# A nanobody against the helical face of a GYD family protein

The surface this nanobody covered on its target, a GYD family protein, was largely helical: an alanine-rich patch bordered by basic side chains.

Target sequence: MPHYISLIRYTQQGAANIKESPKRLDAAKKAAKAAKGKVHSWFLTMGKYDAVIISEFPDDETAARFLLSTGAAGNVSTQTLKAFTEDEFRKIAGSL

Starting nanobody: QVQLVESGGGSVQAGGSLRLSCAASGQISKDDVMGWFRQAPGKEREGVAALFVMWLVAYYADSVKGRFTVSLDNAKNTVYLQMNSLKPEDTALYYCAAMDASADDDLDPKYVQYWGQGTQVTVSA

The two are predicted to dock like this:
Amino acid sequence: MPHYISLIRYTQQGAANIKESPKRLDAAKKAAKAAKGKVHSWFLTMGKYDAVIISEFPDDETAARFLLSTGAAGNVSTQTLKAFTEDEFRKIAGSL
Amino acid sequence: QVQLVESGGGSVQAGGSLRLSCAASGQISKDDVMGWFRQAPGKEREGVAALFVMWLVAYYADSVKGRFTVSLDNAKNTVYLQMNSLKPEDTALYYCAAMDASADDDLDPKYVQYWGQGTQVTVSA
């Protein structure tokens, strides 16, 4: 199942309401599961980005809908990388 | 605060379909989790489905998976439960629910913040 790494910045609205962010994260994890995906890891970060999320979704369209819906709520902006696991990378490299 | 009114219950033969409606008096927020629960005679209320409004995705109890579908009409402030391939075991009083934002299990009735009045569904063999 495809993996994604999402780089998160809180918007002004998201930062002002930061105390609600843990509840929104809990809801996002449950909703990802309902969409047949999974949130593997979430990290608060310091620096250019405010959080990093590692997730899986069944396909790119499902991931895109989930991330656009999340951003449309106005609390975060997201930049997302489609990612390959180490095992997937080893397979790709082995076929070169 | 939300007031919830269910409708669309009734009697149907096994294999039939019904659509339940839940009209909300207040604006349904993207942060809301809306649920459907049911109570068969002599049993406790059990979760049927939960809808995460922000993402418009739902999950279902195993007993209804593949047969029931939850949807939302934002313009009408209404949540629907489409019930297909109904079985006698689906006979129950069905409740619309607004879930507590911090719910650990959105199919557990203890996390419901607001209940509707219920609508009866009866499925005959």

All structures and binding effects here were predicted by a model, not observed in experiments. Numbering is sequential along each chain, and substitutions always refer to the binder.

## p.Asp31Gln/p.Met54Tyr/p.Trp55His/p.Tyr59Ala

In the starting design, CDR2's Trp55 lay against target Ala27, Ala28, Ala31, Phe66 and Ser69 and hydrogen-bonded to Thr70. Binder Met54 and Tyr59 covered target Ala73 and Ala34, respectively, while CDR1's Asp31 paired with target Arg24. The mutant scored far below the start and could not be placed confidently. Histidine, smaller and more polar, probably replaced the indole poorly, though any of the substitutions could have contributed.

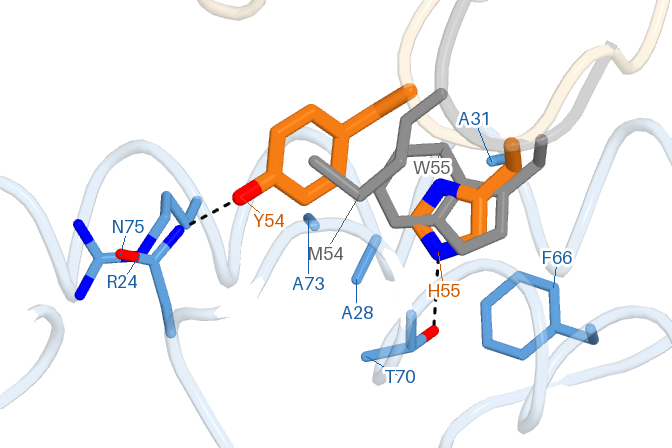
Substitutions p.Trp55His/p.Met54Tyr near target Phe66, Thr70 and Ala73, with old side chains gray, new ones orange and target residues blue. Throughout, dashed lines are the polar contacts of just the one model drawn; the text goes by what most predictions agree on, which may be fewer bonds.

## p.Phe52Tyr/p.Tyr59Val/p.Asp104Lys/p.Asp106Tyr

CDR2's Phe52 rested on target Lys30, Ala31 and Ala34, sharing the last with binder Tyr59. In CDR3, Asp104 grazed target Lys30 and Asp106 formed a salt bridge with it. The modelled interaction got weaker. Tyr52 lost target Ala34, Val59 scarcely reached it, and Lys104 and Tyr106 only brushed the lysine, suggesting costs in both packing and charge pairing.

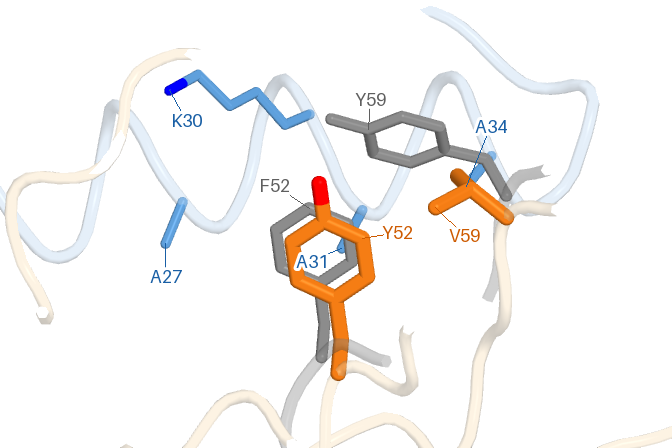
Substitutions p.Phe52Tyr/p.Tyr59Val beside target Lys30, Ala31 and Ala34.

## p.Ser102Tyr/p.Ala103Pro

Within CDR3, Ser102 had no stable partner, and the Ala103 backbone hydrogen-bonded to target Lys30. This pair underperformed the start in silico. Pro103 kept the bond and the binder's Asp104 backbone added another, so the contacts did not explain the decline.

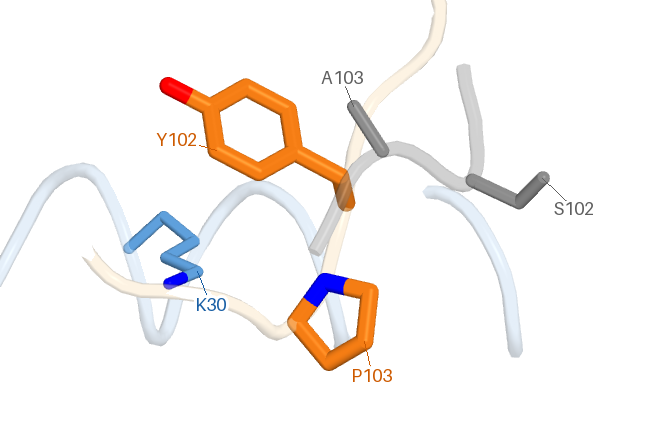
Substitutions p.Ser102Tyr/p.Ala103Pro near target Lys30, with the old binder superposed on the new pose.

## p.Asp31Asn/p.Phe52Leu

Asp31 had supplied the charge opposite target Arg24, and Phe52 a ring over target Lys30, Ala31 and Ala34. Replacing both left the mutant scoring far below the start. No reliable binding mode emerged, perhaps because a salt bridge and a broad packing surface went together.

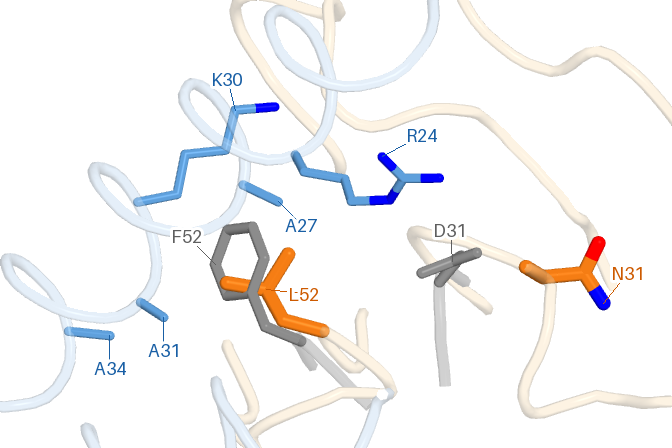
Substitutions p.Phe52Leu/p.Asp31Asn with target Arg24, Lys30, Ala31 and Ala34.

## p.Ala58Tyr/p.Asp106Asn

CDR2's Ala58 only skimmed target Ala34, whereas Asp106 paired with target Lys30. The modelled interaction became much weaker, and the placement uncertain. Neutralizing the aspartate was a plausible cause, as was crowding by the tyrosine.

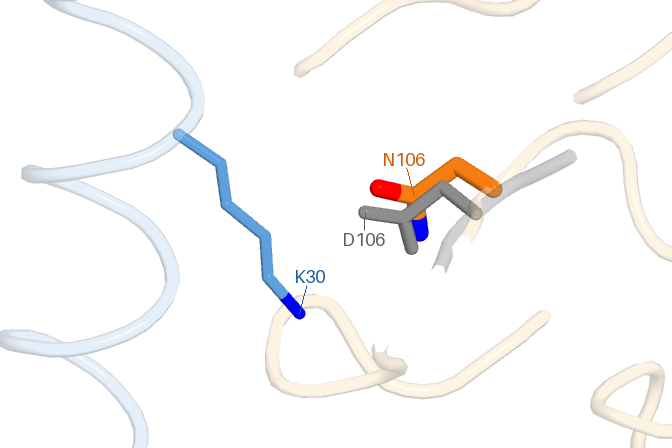
Substitution p.Asp106Asn beside target Lys30.

## p.Phe52Met/p.Val57Asn/p.Ser102Tyr/p.Ala103Trp

CDR2's Phe52 and Val57 shared target Ala31 and Ala34; Ser102 lacked a steady contact, and Ala103 bonded to target Lys30. In silico, the mutant heavily underperformed the start. Its contacts could not be assigned, but a polar asparagine would be expected to suit alanine methyl groups poorly.

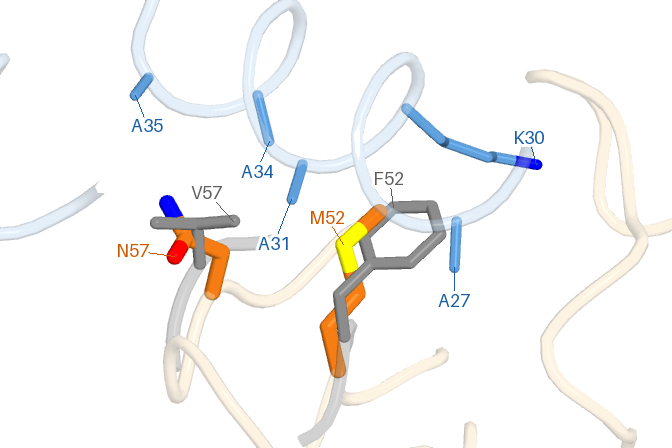
Substitutions p.Phe52Met/p.Val57Asn near target Ala31, Ala34 and Ala35.

## p.Phe52Met/p.Trp55Phe/p.Ala58Tyr/p.Asp106Glu

Phe52 and Trp55 covered the alanine patch, Ala58 sat at its edge, and Asp106 engaged target Lys30. The result scored far below the start, with no dependable pose. Phenylalanine cannot reproduce an indole hydrogen bond, one of several possible costs.

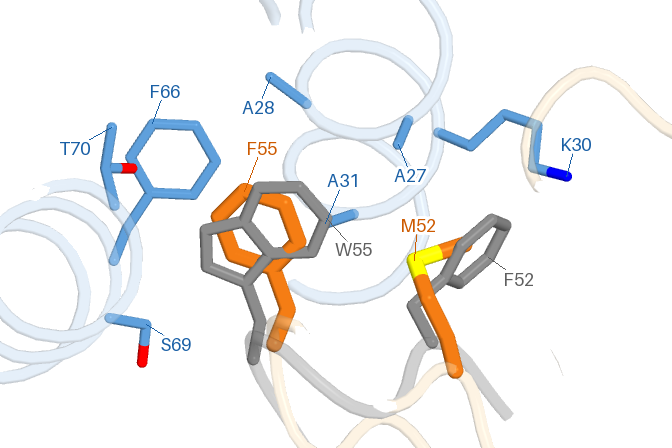
Substitutions p.Trp55Phe/p.Phe52Met among target Ala27, Ala31, Phe66 and Thr70.

## p.Lys30Val/p.Phe52Tyr

The binder's own Lys30, in CDR1, made no lasting contact, while Phe52 lay over target Lys30, Ala31 and Ala34. This mutant outperformed the start in silico and became the current lead. Tyr52 retained those partners, and Val30 lightly touched target Ala73. Removing a positive charge near a basic surface may have helped, but neither substitution was tested alone.

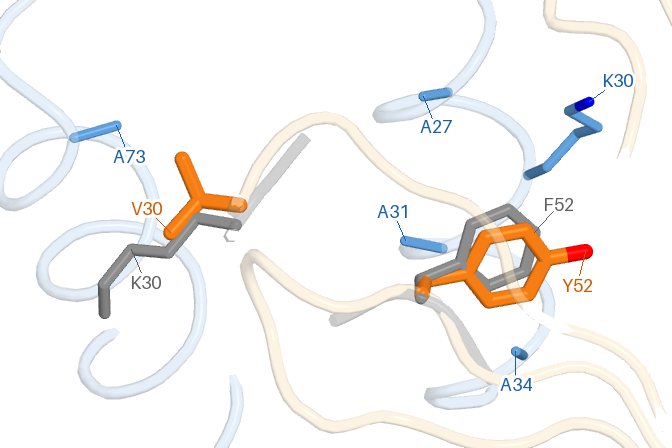
Substitutions p.Phe52Tyr/p.Lys30Val with target Lys30, Ala31, Ala34 and Ala73.

## p.Val30Asp/p.Tyr52Lys/p.Met54Ile/p.Asp106Ser

In the current lead, Val30 and Met54 met target Ala73, while Tyr52 and Asp106 both contacted target Lys30. The modelled interaction weakened sharply, leaving no trustworthy arrangement. Adding a lysine beside the target's lysine while removing its acidic partner probably created repulsion.

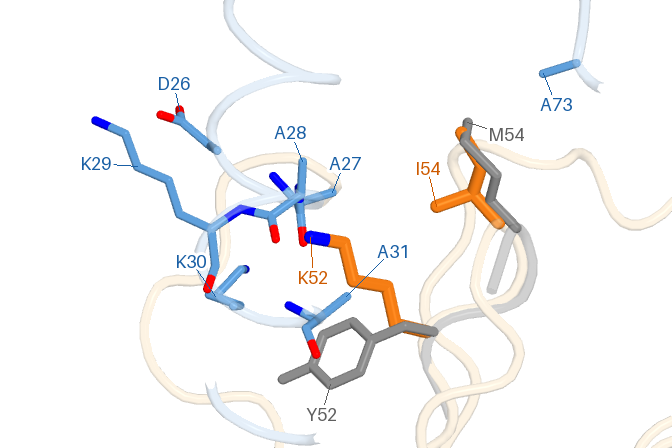
Substitutions p.Met54Ile/p.Tyr52Lys, superposed on the earlier pose, near target Asp26, Lys30 and Ala73.

## p.Asp31Glu/p.Ala103Thr

Asp31 bridged to target Arg24, and Ala103 offered its backbone to target Lys30. The mutant scored far below the current lead. Both interactions survived, and binder Asp100 gained a salt bridge with target Lys23, so the contacts left the drop unexplained.

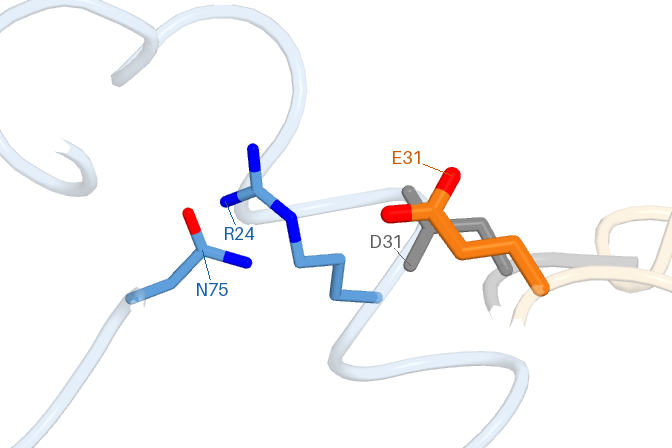
Substitution p.Asp31Glu beside target Arg24 and Asn75.

## p.Asp31Gly/p.Tyr52Phe/p.Ala58Ser/p.Ala101Ile

CDR3's Ala101 leaned on target Lys23, Asp31 paired with target Arg24, and Tyr52 and, marginally, Ala58 reached target Ala34. The combination greatly underperformed the current lead in silico and found no convincing placement. Since phenylalanine had already fitted at position 52, suspicion fell more on the other substitutions.

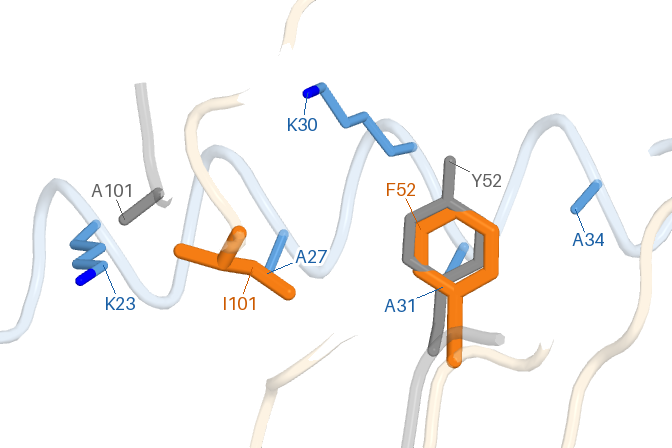
Substitutions p.Tyr52Phe/p.Ala101Ile near target Lys23, Lys30 and Ala34.

## p.Val30Asn/p.Tyr52Pro/p.Met54Tyr/p.Asp106His

Val30 and Met54 bordered target Ala73, Tyr52 covered the alanine patch, and Asp106 held target Lys30. A much weaker modelled interaction followed, without a settled pose. Proline may have distorted CDR2, compounding the loss of the acid.

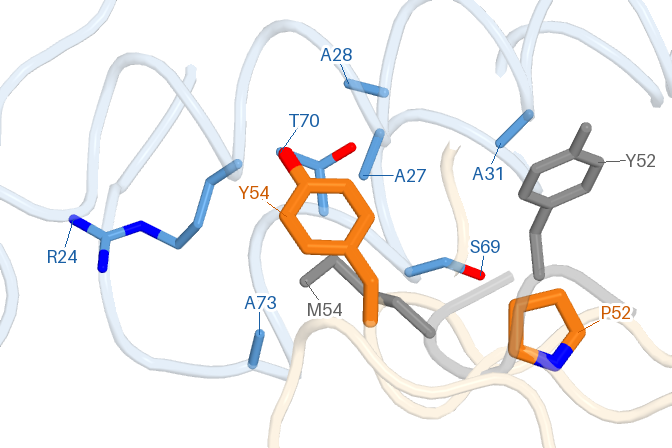
Substitutions p.Met54Tyr/p.Tyr52Pro with target Ala27, Ala31, Thr70 and Ala73.

## p.Val30Ile/p.Asp106Phe

Val30 grazed target Ala73, and Asp106 both packed and paired with target Lys30. This mutant scored far below the current lead, and its position was unresolved. Valine to isoleucine is conservative, making the lost carboxylate the likelier cause.

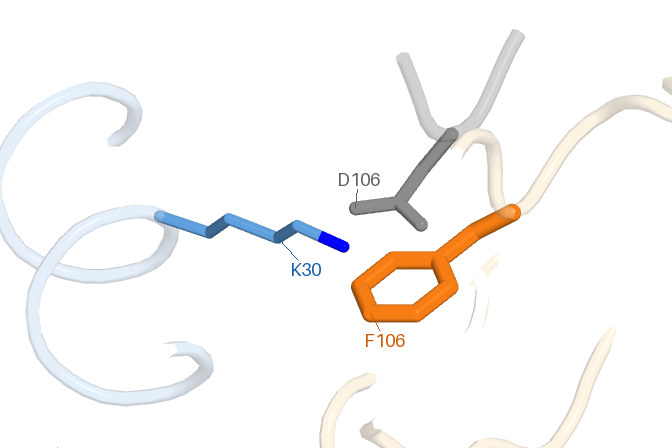
Substitution p.Asp106Phe next to target Lys30.

## p.Val30Lys/p.Asp32Tyr/p.Tyr52Phe/p.Gln113Asp

Val30, at target Ala73, and Tyr52, on the alanine patch, reverted to their starting residues; CDR1's Asp32 and CDR3's Gln113 had no steady partners. The modelled interaction got stronger, making this the current lead. Phe52 kept the ring's contacts, while binder Lys30, Tyr32 and Asp113 made no consistent ones. Elsewhere, the Ala101 backbone bonded to target Lys30 and Ser102 settled against target Lys23, but Asp31 lost its bridge to target Arg24. Tyr32, Asp113 or both may have acted indirectly, by adjusting the loops.

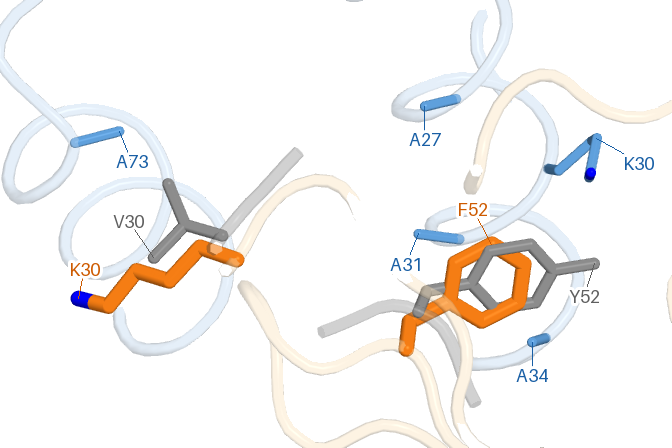
Substitutions p.Tyr52Phe/p.Val30Lys near target Lys30, Ala31, Ala34 and Ala73.

## p.Val57Trp/p.Asp100Tyr/p.Ser102Tyr/p.Asp104Glu

Val57 now sat on target Ala34 and Ala35. Asp100 formed a salt bridge with target Lys23, Ser102 lay against that lysine, and Asp104 brushed target Lys30. In silico, the mutant underperformed the current lead by a wide margin. No credible complex formed, possibly because the added rings crowded the interface and a charge pair was removed.

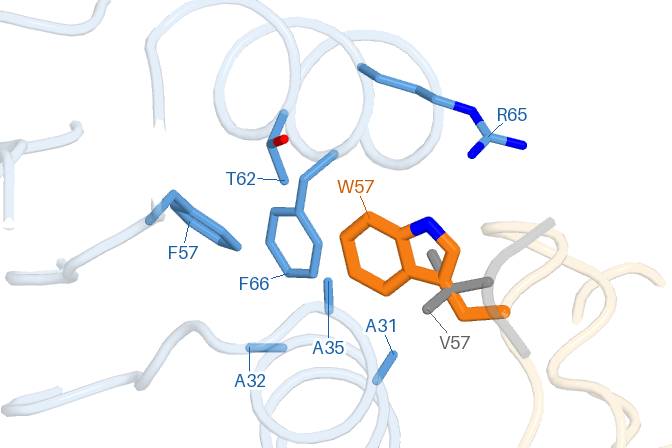
Substitution p.Val57Trp among target Ala31, Ala35, Arg65 and Phe66.

## p.Phe52Tyr/p.Ala58Ile/p.Tyr59Val/p.Ser102Ala

Phe52, Tyr59 and, faintly, Ala58 converged on target Ala34, while Ser102 touched target Lys23. The mutant scored below the current lead. Tyr52, Val59 and Ala102 preserved their packing, but Ile58 had no steady contact and binder Asp106 lost its bridge to target Lys30. That indirect loss may have accounted for the decline.

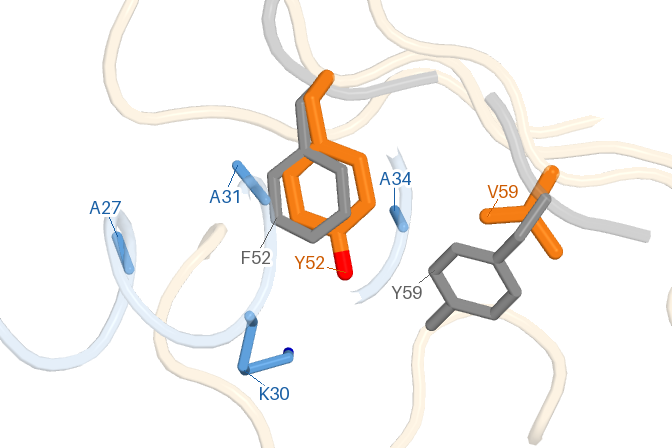
Substitutions p.Phe52Tyr/p.Tyr59Val against target Ala27, Lys30, Ala31 and Ala34.

## The design carrying p.Asp32Tyr/p.Gln113Asp

The best design came from p.Val30Lys/p.Asp32Tyr/p.Tyr52Phe/p.Gln113Asp and differed from the start only at positions 32 and 113. It scored far above the start, with moderate confidence in its predicted interface.

Final nanobody: QVQLVESGGGSVQAGGSLRLSCAASGQISKDYVMGWFRQAPGKEREGVAALFVMWLVAYYADSVKGRFTVSLDNAKNTVYLQMNSLKPEDTALYYCAAMDASADDDLDPKYVDYWGQGTQVTVSA

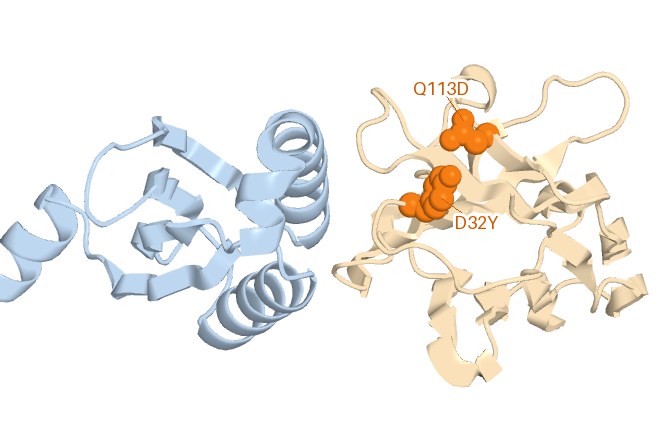
The final complex, with the target pale blue, the binder pale orange and the p.Asp32Tyr/p.Gln113Asp side chains as orange spheres.

The predictions favored a hydrophobic CDR2 over the target's alanines: Trp55 with its hydrogen bond to target Thr70, phenylalanine or tyrosine at 52, and Met54, Val57 and Tyr59 around them. For the basic rim they favored CDR3 acids, Asp106 opposite target Lys30 and Asp100 opposite target Lys23, supported by small residues at 101 to 103. Tyr32 and Asp113 were favored together despite lacking steady contacts, whereas the bridge to target Arg24 was dispensable in that setting.

The changes to avoid, tentatively since none was made alone, were replacing Asp106, Trp55 or Asp31, removing the ring at 52, and enlarging residues 101 to 103. Every mutant that did so had a weaker predicted interaction.